# Minibinder design against a DUF2399 domain

A methionine in a loop just past the end of a strand stands out in this site on the DUF2399 domain-containing protein from Micromonospora sp. KC723. The interfaces and outcomes described here were computed, and no experiment backs them.

Target sequence: MKHALTLREIRRLAPLRLAPQTVHVCENPRVLEAAADVGAAAAIVCTMGNPTTVTLALLDAVMESPDVRLLYHGDFDWPGIAIADRIMRRYHAQPWQFMAADYRWAVAQATERGTPQQPLTGRASETPWDPALSSAMAETATAIHEEAVIGRLLDDLRRRR

Starting binder, 63 residues: MTIKEFKERLKEEDDDEIAFVTQDKNRLLITVFSKENLDNNPFDAEFIIRLLKKRFGIDLKPD

Predicted complex (target, then binder):
């Protein structure tokens, strides 16, 4: 099944009657492509940055299925944290490899590989799902984008089958 | 569809983006794509256009 859906069409299809499953949300389409390339049996929604009305209408329709739960991963930078907070509050979503330990792992990998560290700038935001994450990001002051952790995300998708 | 048709569809619906869905027995893949992405992020737009063709069966052609 393949569709291109407008807002009106999404509203006409709601409520979706999805089987019990976990739906993974990412920001960067490269995560979605990588999962598709390895044949992961997963439900993945890519938001392409800050979710818009269409994206939220789609996620609303998905979450009308009572046995669906939502996992979210985004960039480890302050705009990414703000987006994640909104999604988690709206849908009671859980972090998908988006905790302080995951951030520290990604920083350690960048250091081990000699990858230039990207400075973390902008106004800090709280991370209610893991207060240690905001603290770790502020202390280390390094931004980590989704592309840097695709492998870790893929490993998790394979385990969740 | 062409890029012009994509933009016209957005304008007709007064939408900022279109959601693209592909589903089979093992996978549900959804991504969105916007006029803003197309106009303002050419590197990401090029990636998405390739992804839409490869994984969603949508050929978003130049005008």
């Amino acid at each position: 099944m393949k569709h291109a859906l407008t807002l009106r069409e999404i509203r006409r299809l709601a409520p979706l009657r999805l089987a019990p499953q976990t739906v993974h949300v990412c920001e960067n389409p490269r995560v979605l492509e990588a999962a598709a390339d390895v044949g992961a049996a997963a439900a993945i929604v890519c938001t392409m940055g800050n979710p818009t009305t269409v994206t939220l209408a789609l996620l609303d329709a998905v979450m009308e299925s009572p046995d669906v739960r939502l996992l979210y991963h985004g960039d480890f930078d302050w705009p990414g944290i703000a987006i994640a907070d909104r999604i988690m509050r709206r849908y009671h979503a859980q972090p998908w490899q988006f905790m302080a330990a995951d951030y520290r792992w990604a920083v350690a990998q960048a250091t081990e590989r000699g990858t230039p560290q990207q400075p973390l700038t902008g106004r800090a935001s709280e991370t209610p799902w893991d207060p240690a994450l905001s603290s770790a990001m502020a202390e280390t002051a390094t931004a980590i984008h989704e592309e840097a952790v695709i492998g870790r995300l893929l490993d998790d998708l394979r385990r969740r089958r | 569809m062409t890029i012009k048709e994509f933009k016209e569809r957005l304008k007709e619906e007064d939408d900022d983006e279109i959601a693209f869905v592909t589903q089979d027995k093992n996978r549900l893949l959804i991504t969105v794509f916007s006029k803003e992405n197309l106009d303002n992020n050419p590197f990401d737009a090029e990636f998405i256009i390739r992804l839409l063709k490869k994984r969603f069966g949508i050929d978003l052609k130049p005008d």

That methionine, target M48, touched binder V32, N37 and I48. The binder's first strand paired with target M1 to L5, and its second with target A42 to C46. Its third helix lay against the target stretch from P29 to D37, which offered both hydrophobic and charged side chains.

Swaps always refer to binder residues. Each candidate was made from, and compared with, the baseline: the best design up to that point.

## 1. E17Q + R55Y

With E17Q + R55Y, predicted association was on par with the baseline, which stayed in place. Binder Q17 still hydrogen-bonded to target T52 but traded its bonds to T55 for the backbone of T53 and V54. Binder Y55 replaced a salt bridge to target D37 with hydrogen bonds. Neutral polar groups apparently could stand in for these charges, unless gains and losses canceled.

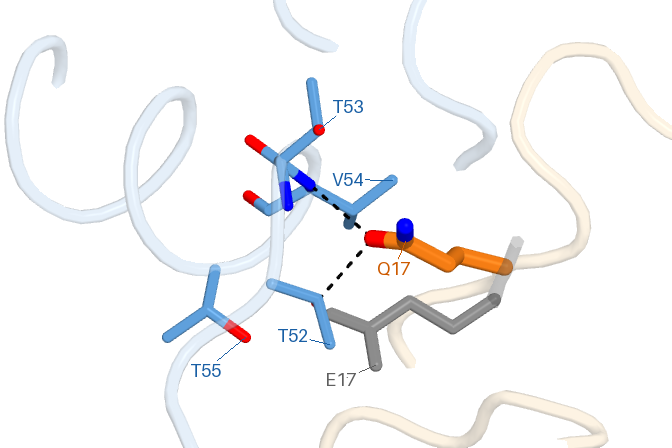
E17Q beside target T52, T53, V54 and T55, with the old side chain gray, the new one orange and the target blue. In every panel, a dashed line is a polar contact in that particular model; the description keeps to bonds found in a majority of the models.

## 2. R9V + A19V + N26V

Predicted binding by R9V + A19V + N26V trailed the baseline badly, and no reliable pose emerged. Binder R9 had formed a salt bridge with target E9, which valine cannot do. Binder A19 and N26 had bonded through their backbones to target L5 and A42. Any of these swaps could have been responsible.

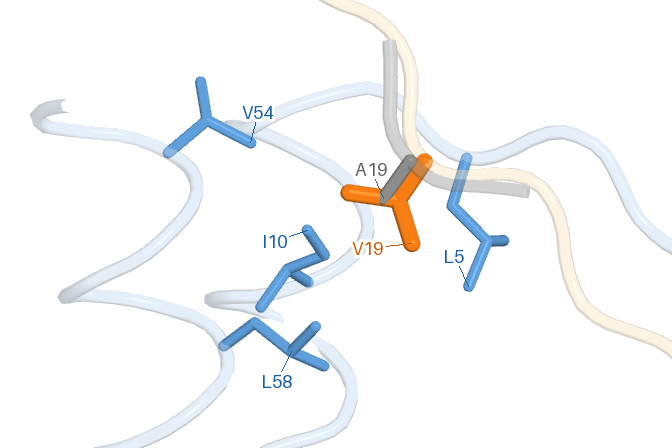
A19V with target L5, I10, V54 and L58.

## 3. R9Y + E13N + V32P

The prediction for R9Y + E13N + V32P was, in short, much worse. Binder Y9 and N13 still touched target T6, but the salt bridges to target E9 and R8 were gone. Binder P32 stayed against target T47 and M48, although proline lacks a backbone NH and may have strained the strand.

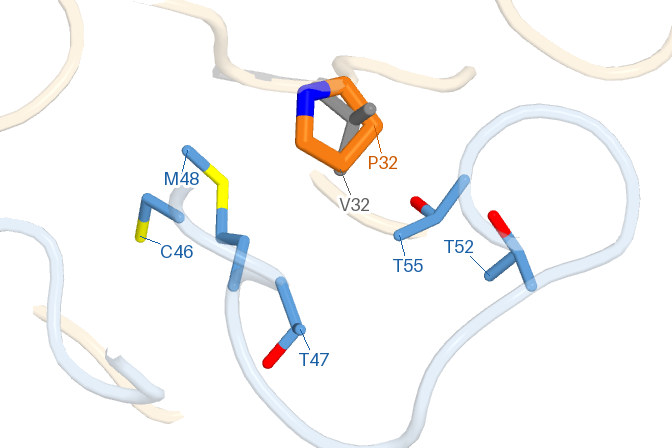
V32P with target C46, T47, M48, T52 and T55.

## 4. E13L + V32A

With E13L + V32A, predicted affinity fell sharply. Binder L13 had no consistent contact where glutamate had reached target T6 and R8. Binder V32 had rested on target T47 and M48, whereas alanine only grazed that area, perhaps leaving it underfilled.

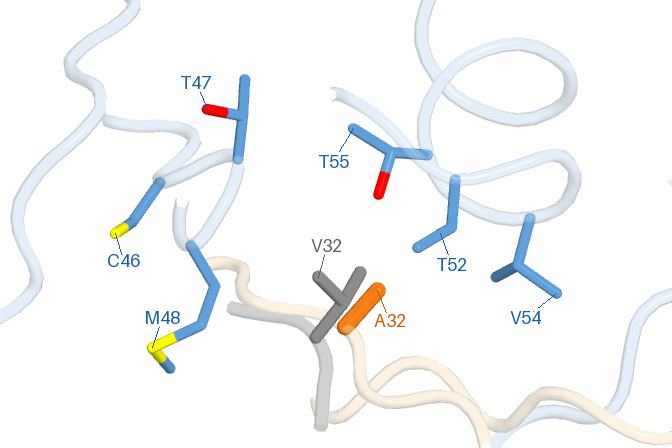
V32A with target C46, T47, M48, T52, V54 and T55.

## 5. Q23K + L29A + F33H

Q23K + L29A + F33H seemed to hurt predicted binding severely, and the binder could not be placed with confidence. Binder Q23 had paired with target M1, L29 had lain against target L32 and I44, and F33 had only brushed target M48. Shortening L29 plausibly removed hydrophobic support, though its effect was not isolated.

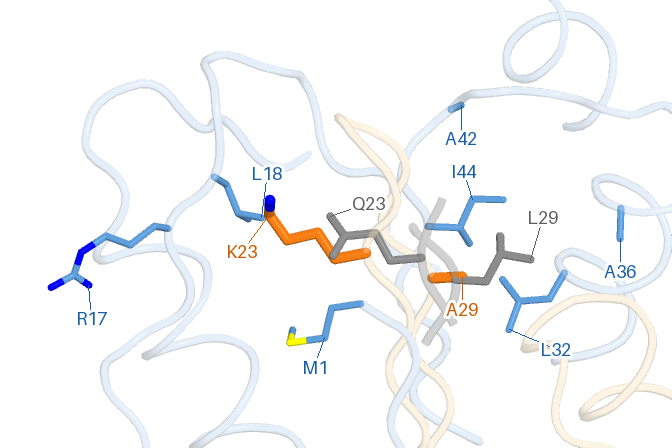
Q23K and L29A with target M1, L32, A36, A42 and I44.

## 6. E17R + V21F + L29N

The predicted call on E17R + V21F + L29N was greatly reduced binding, with no dependable pose. Arginine reversed the charge of binder E17, which had hydrogen-bonded to target T52 and T55. Phenylalanine added bulk to the strand opposite target H3, and asparagine put a polar group where leucine had met target L32 and I44.

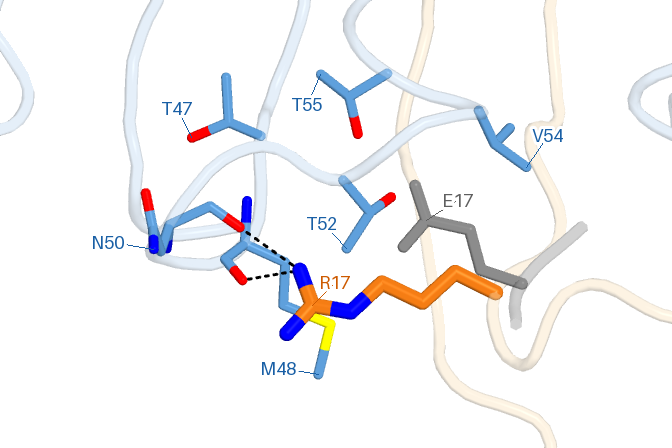
E17R with target T47, M48, T52, V54 and T55.

## 7. Q23H + L51I

For Q23H + L51I, predicted association was strongly disfavored relative to the baseline, and the pose was uncertain. Binder Q23 had contacted target M1, and binder L51 had leaned on target L32 and E33. Isoleucine branches closer to the backbone and suits a helix less well, but the contacts did not explain so large a drop.

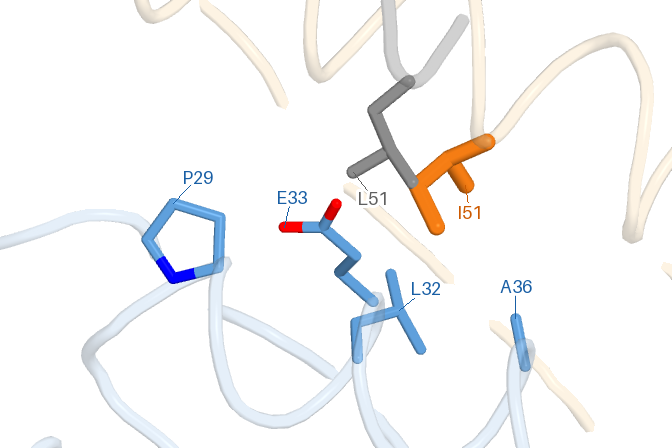
L51I with target P29, L32, E33 and A36.

## 8. E13W + K54M

Modelled binding by E13W + K54M fell far short of the baseline, without a trustworthy pose. Binder E13 had formed a salt bridge with target R8, as binder K54 had with target D37. The hydrophobic replacements could not pair with those charges, which may have mattered.

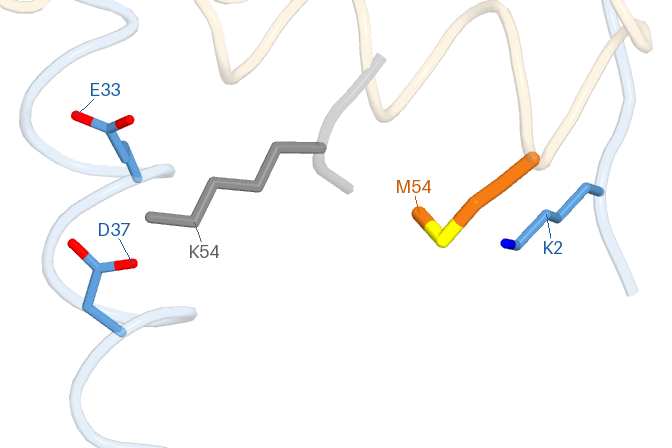
K54M laid onto the baseline pose, with target K2, E33 and D37.

## 9. R9A + Q23D

R9A + Q23D came out much worse in prediction, and its placement was unresolved. Alanine lacked the reach that had taken binder R9 to target A4, T6 and E9. Aspartate put a short, charged side chain where binder Q23 had lain along target M1.

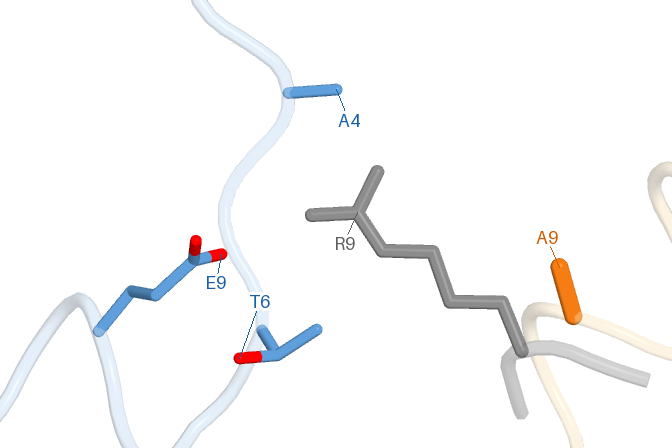
R9A laid onto the baseline pose, with target A4, T6 and E9.

## 10. D15E + L28K

Once the binder carried D15E + L28K, its expected affinity dropped steeply and no convincing pose remained. Binder D15 had bonded to the backbone of target L7 and touched V54. Binder L28 had paired with target A42 and I44 while covering A43, a nonpolar patch that probably suited lysine poorly.

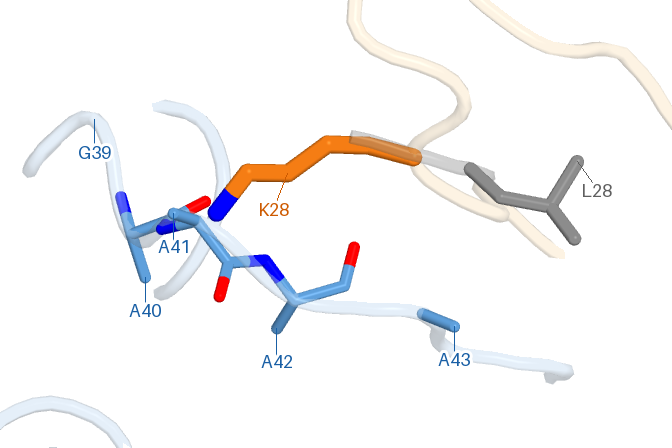
L28K laid onto the baseline pose, with target G39 through A43.

## 11. A19L + F47D

A19L + F47D appeared to do serious harm to predicted binding, leaving the pose undetermined. Binder A19 had made only backbone contact, with target L5. The ring of binder F47 had covered target P29, R30 and E33; aspartate removed that surface and would bring a like charge near E33. The leucine's share was unknown.

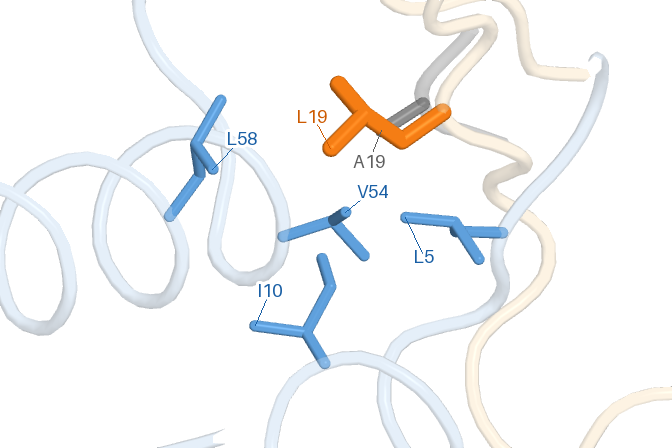
A19L with target L5, I10, V54 and L58.

## 12. F43E + D44E

The predicted call on F43E + D44E was enhanced binding, and this became the baseline. Binder F43 had only skimmed target R30, and E43 made no lasting contact. Binder E44 kept the salt bridge to R30. A longer acid may have reached the arginine more comfortably, and glutamate suits helices better than aspartate, but neither swap was tested alone. Elsewhere, binder T22 and G57 gained hydrogen bonds to target M1 and K2.

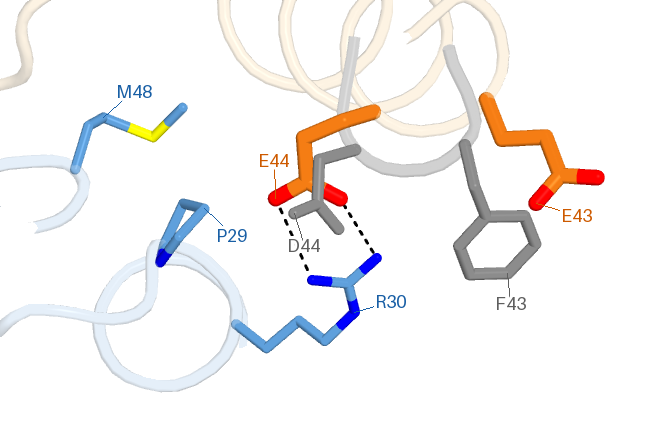
D44E and F43E with target P29, R30 and M48.

## 13. R9Y + F47M

For R9Y + F47M, computed association was heavily disfavored against the new baseline. Binder Y9 gave up arginine's links to target A4 and E9 and only grazed T6. Binder M47 still met target P29, R30 and E33, though a flexible chain may have covered them less well than a ring. Binder F56 also lost touch with target L32.

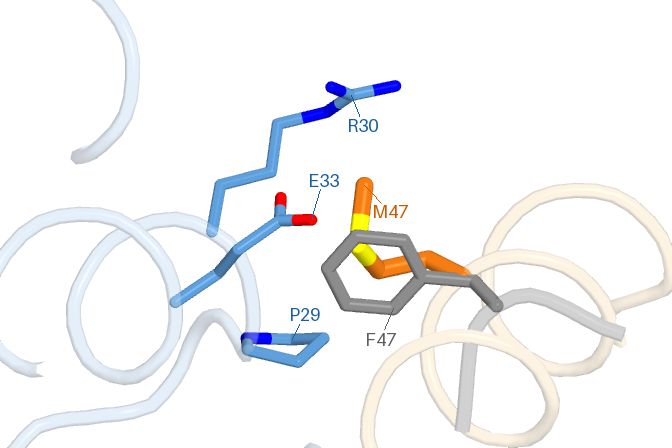
F47M with target P29, R30 and E33.

## 14. D16G + A19V + R27Q

Predicted binding by D16G + A19V + R27Q surpassed the baseline, and all three swaps were carried forward. Binder V19 kept its backbone pairing with target L5 and added hydrophobic contact with I10 and L58. Binder Q27 hydrogen-bonded to the backbone of target A35 and A40, where arginine had bonded to A36, and nestled against G39 and A40. Position 16 had no regular contact before or after.

Credit could not be divided, but A19V had also been in candidate 2, so that loss probably involved its companion swaps. Binder R9 lost its bonds to target A4 and E9 here, suggesting they were dispensable in this setting.

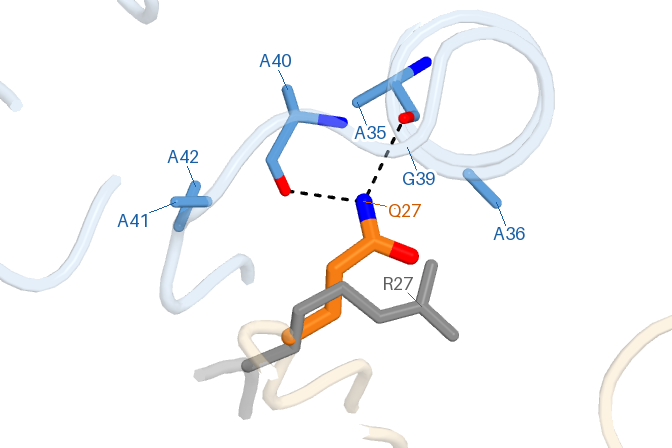
R27Q with target A35, A36, G39, A40, A41 and A42.

## 15. F20N + V21I + Q23M

Summed up, F20N + V21I + Q23M was predicted to be far worse. Binder I21 and M23 preserved the backbone bonds to target H3 and M1, and I21 even reached L5. Binder N20, however, scarcely met target A4, which phenylalanine had covered. Intact strand pairing was apparently not enough.

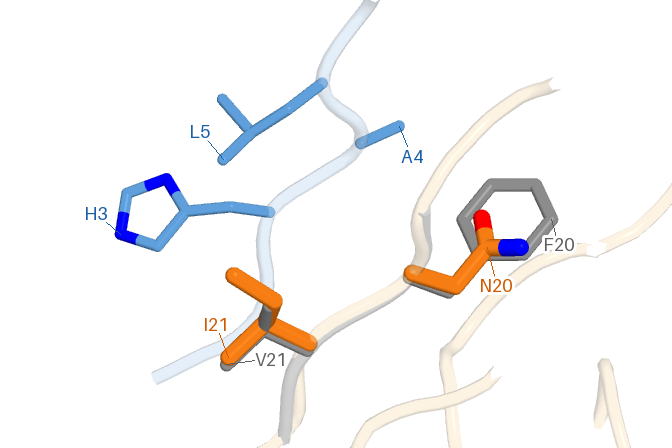
V21I and F20N with target H3, A4 and L5.

## 16. D14G + D24R + L51G

With D14G + D24R + L51G, modelled affinity fell a long way. Binder positions 14 and 51 all but lost their contacts with target T6 and E33, respectively, while position 24 remained marginal. Glycine may also have loosened the third helix, where binder K54 switched its salt bridge from target E33 to D37.

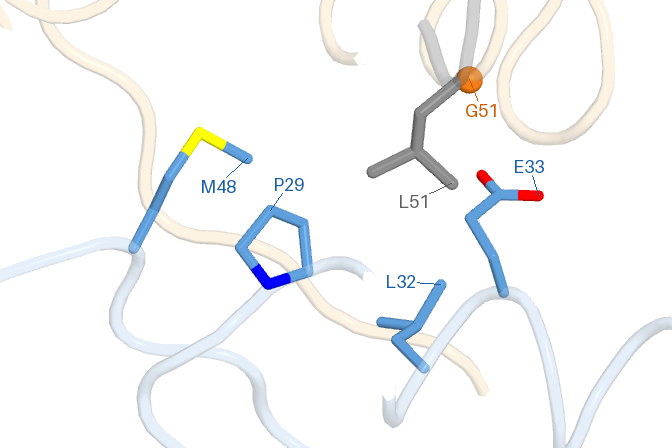
L51G with target P29, L32, E33 and M48.

## 17. L29I + R55L

L29I + R55L seemed to hurt predicted binding greatly. Binder I29 kept target A36 but exchanged I44 for L32. Binder L55 sat against target L32 and A36 and gave up arginine's salt bridges to E33 and D37. Since tyrosine had hydrogen-bonded to D37 in candidate 1, this position may need a polar partner for the acids more than a charge as such.

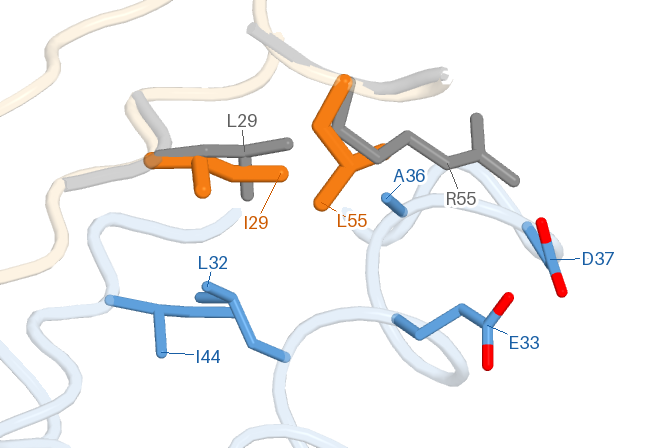
R55L and L29I with target L32, E33, A36, D37 and I44.

## 18. D14E + V19A + N37Q

The predicted call on D14E + V19A + N37Q was reduced binding. Binder A19 still paired with target L5 but no longer reached I10 or L58. Binder E14 moved from target T6 to L7 and T53, while Q37 kept asparagine's contacts with target M48. The result supported a role for valine at 19 without isolating it.

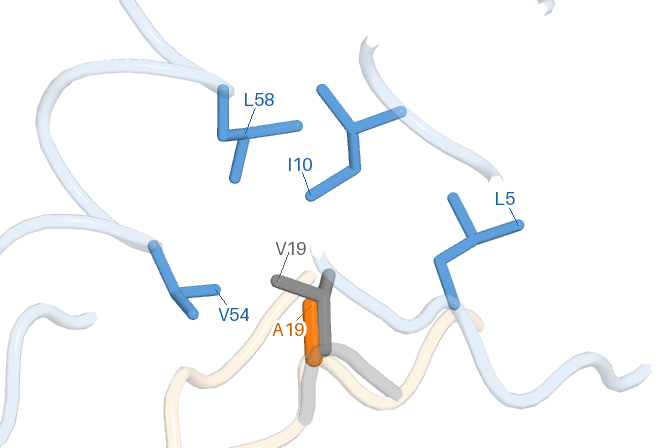
V19A with target L5, I10, V54 and L58.

## 19. F20W + T22V

For F20W + T22V, predicted association was strongly disfavored relative to the baseline. Binder W20 and V22 still touched target A4 and K2, so local contacts did not account for the result. Farther away, binder E17, V32 and R55 lost contacts with target V54, T47 and E33, respectively, perhaps reflecting a small shift of the whole binder.

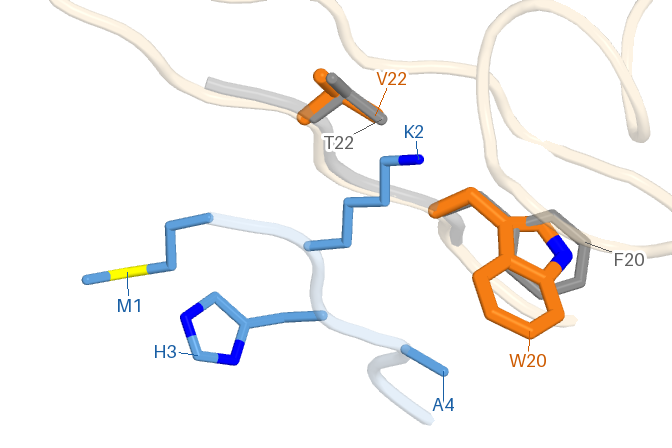
F20W and T22V with target M1, K2, H3 and A4.

## What the target wants

Candidate 14 was the best design, carrying D16G + A19V + R27Q + F43E + D44E. Its predicted binding was far better than that of the starting binder, and its interface was modelled confidently.

Final binder: MTIKEFKERLKEEDDGEIVFVTQDKNQLLITVFSKENLDNNPEEAEFIIRLLKKRFGIDLKPD

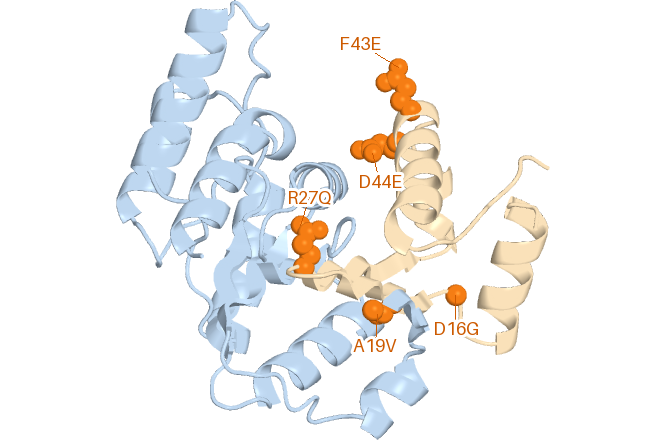
The final complex, with the target pale blue, the binder pale orange and side chains that differ from the start as orange spheres.

The predictions favored two binder strands paired with the target's backbone: V19, V21 and Q23 along target M1 to L5, and N26, L28, I30 and V32 along target A42 to C46. Hydrophobic side chains filled in around them, with valine at 19 reaching target I10 and L58, phenylalanine at 20 covering target A4, and leucine at 29 meeting target A36 and I44.

Polar binder residues suited the edges: glutamate or possibly glutamine at 17 for target T52, glutamine at 27 for the backbone of target A35 and A40, and asparagine at 37 for target M48. On the third helix, the favored design used glutamate at 44 for target R30, nonpolar F47, I48, L51 and F56 for packing, and basic K54 and R55 facing target E33 and D37.

The predictions argued against shrinking the binder's packing residues, putting charges on nonpolar patches, placing proline in a paired strand, or making 54 and 55 hydrophobic. Every candidate that changed binder R9, E13, Q23 or L29 also fared far worse. Because swaps always came in groups, these preferences remain inferences at any single position.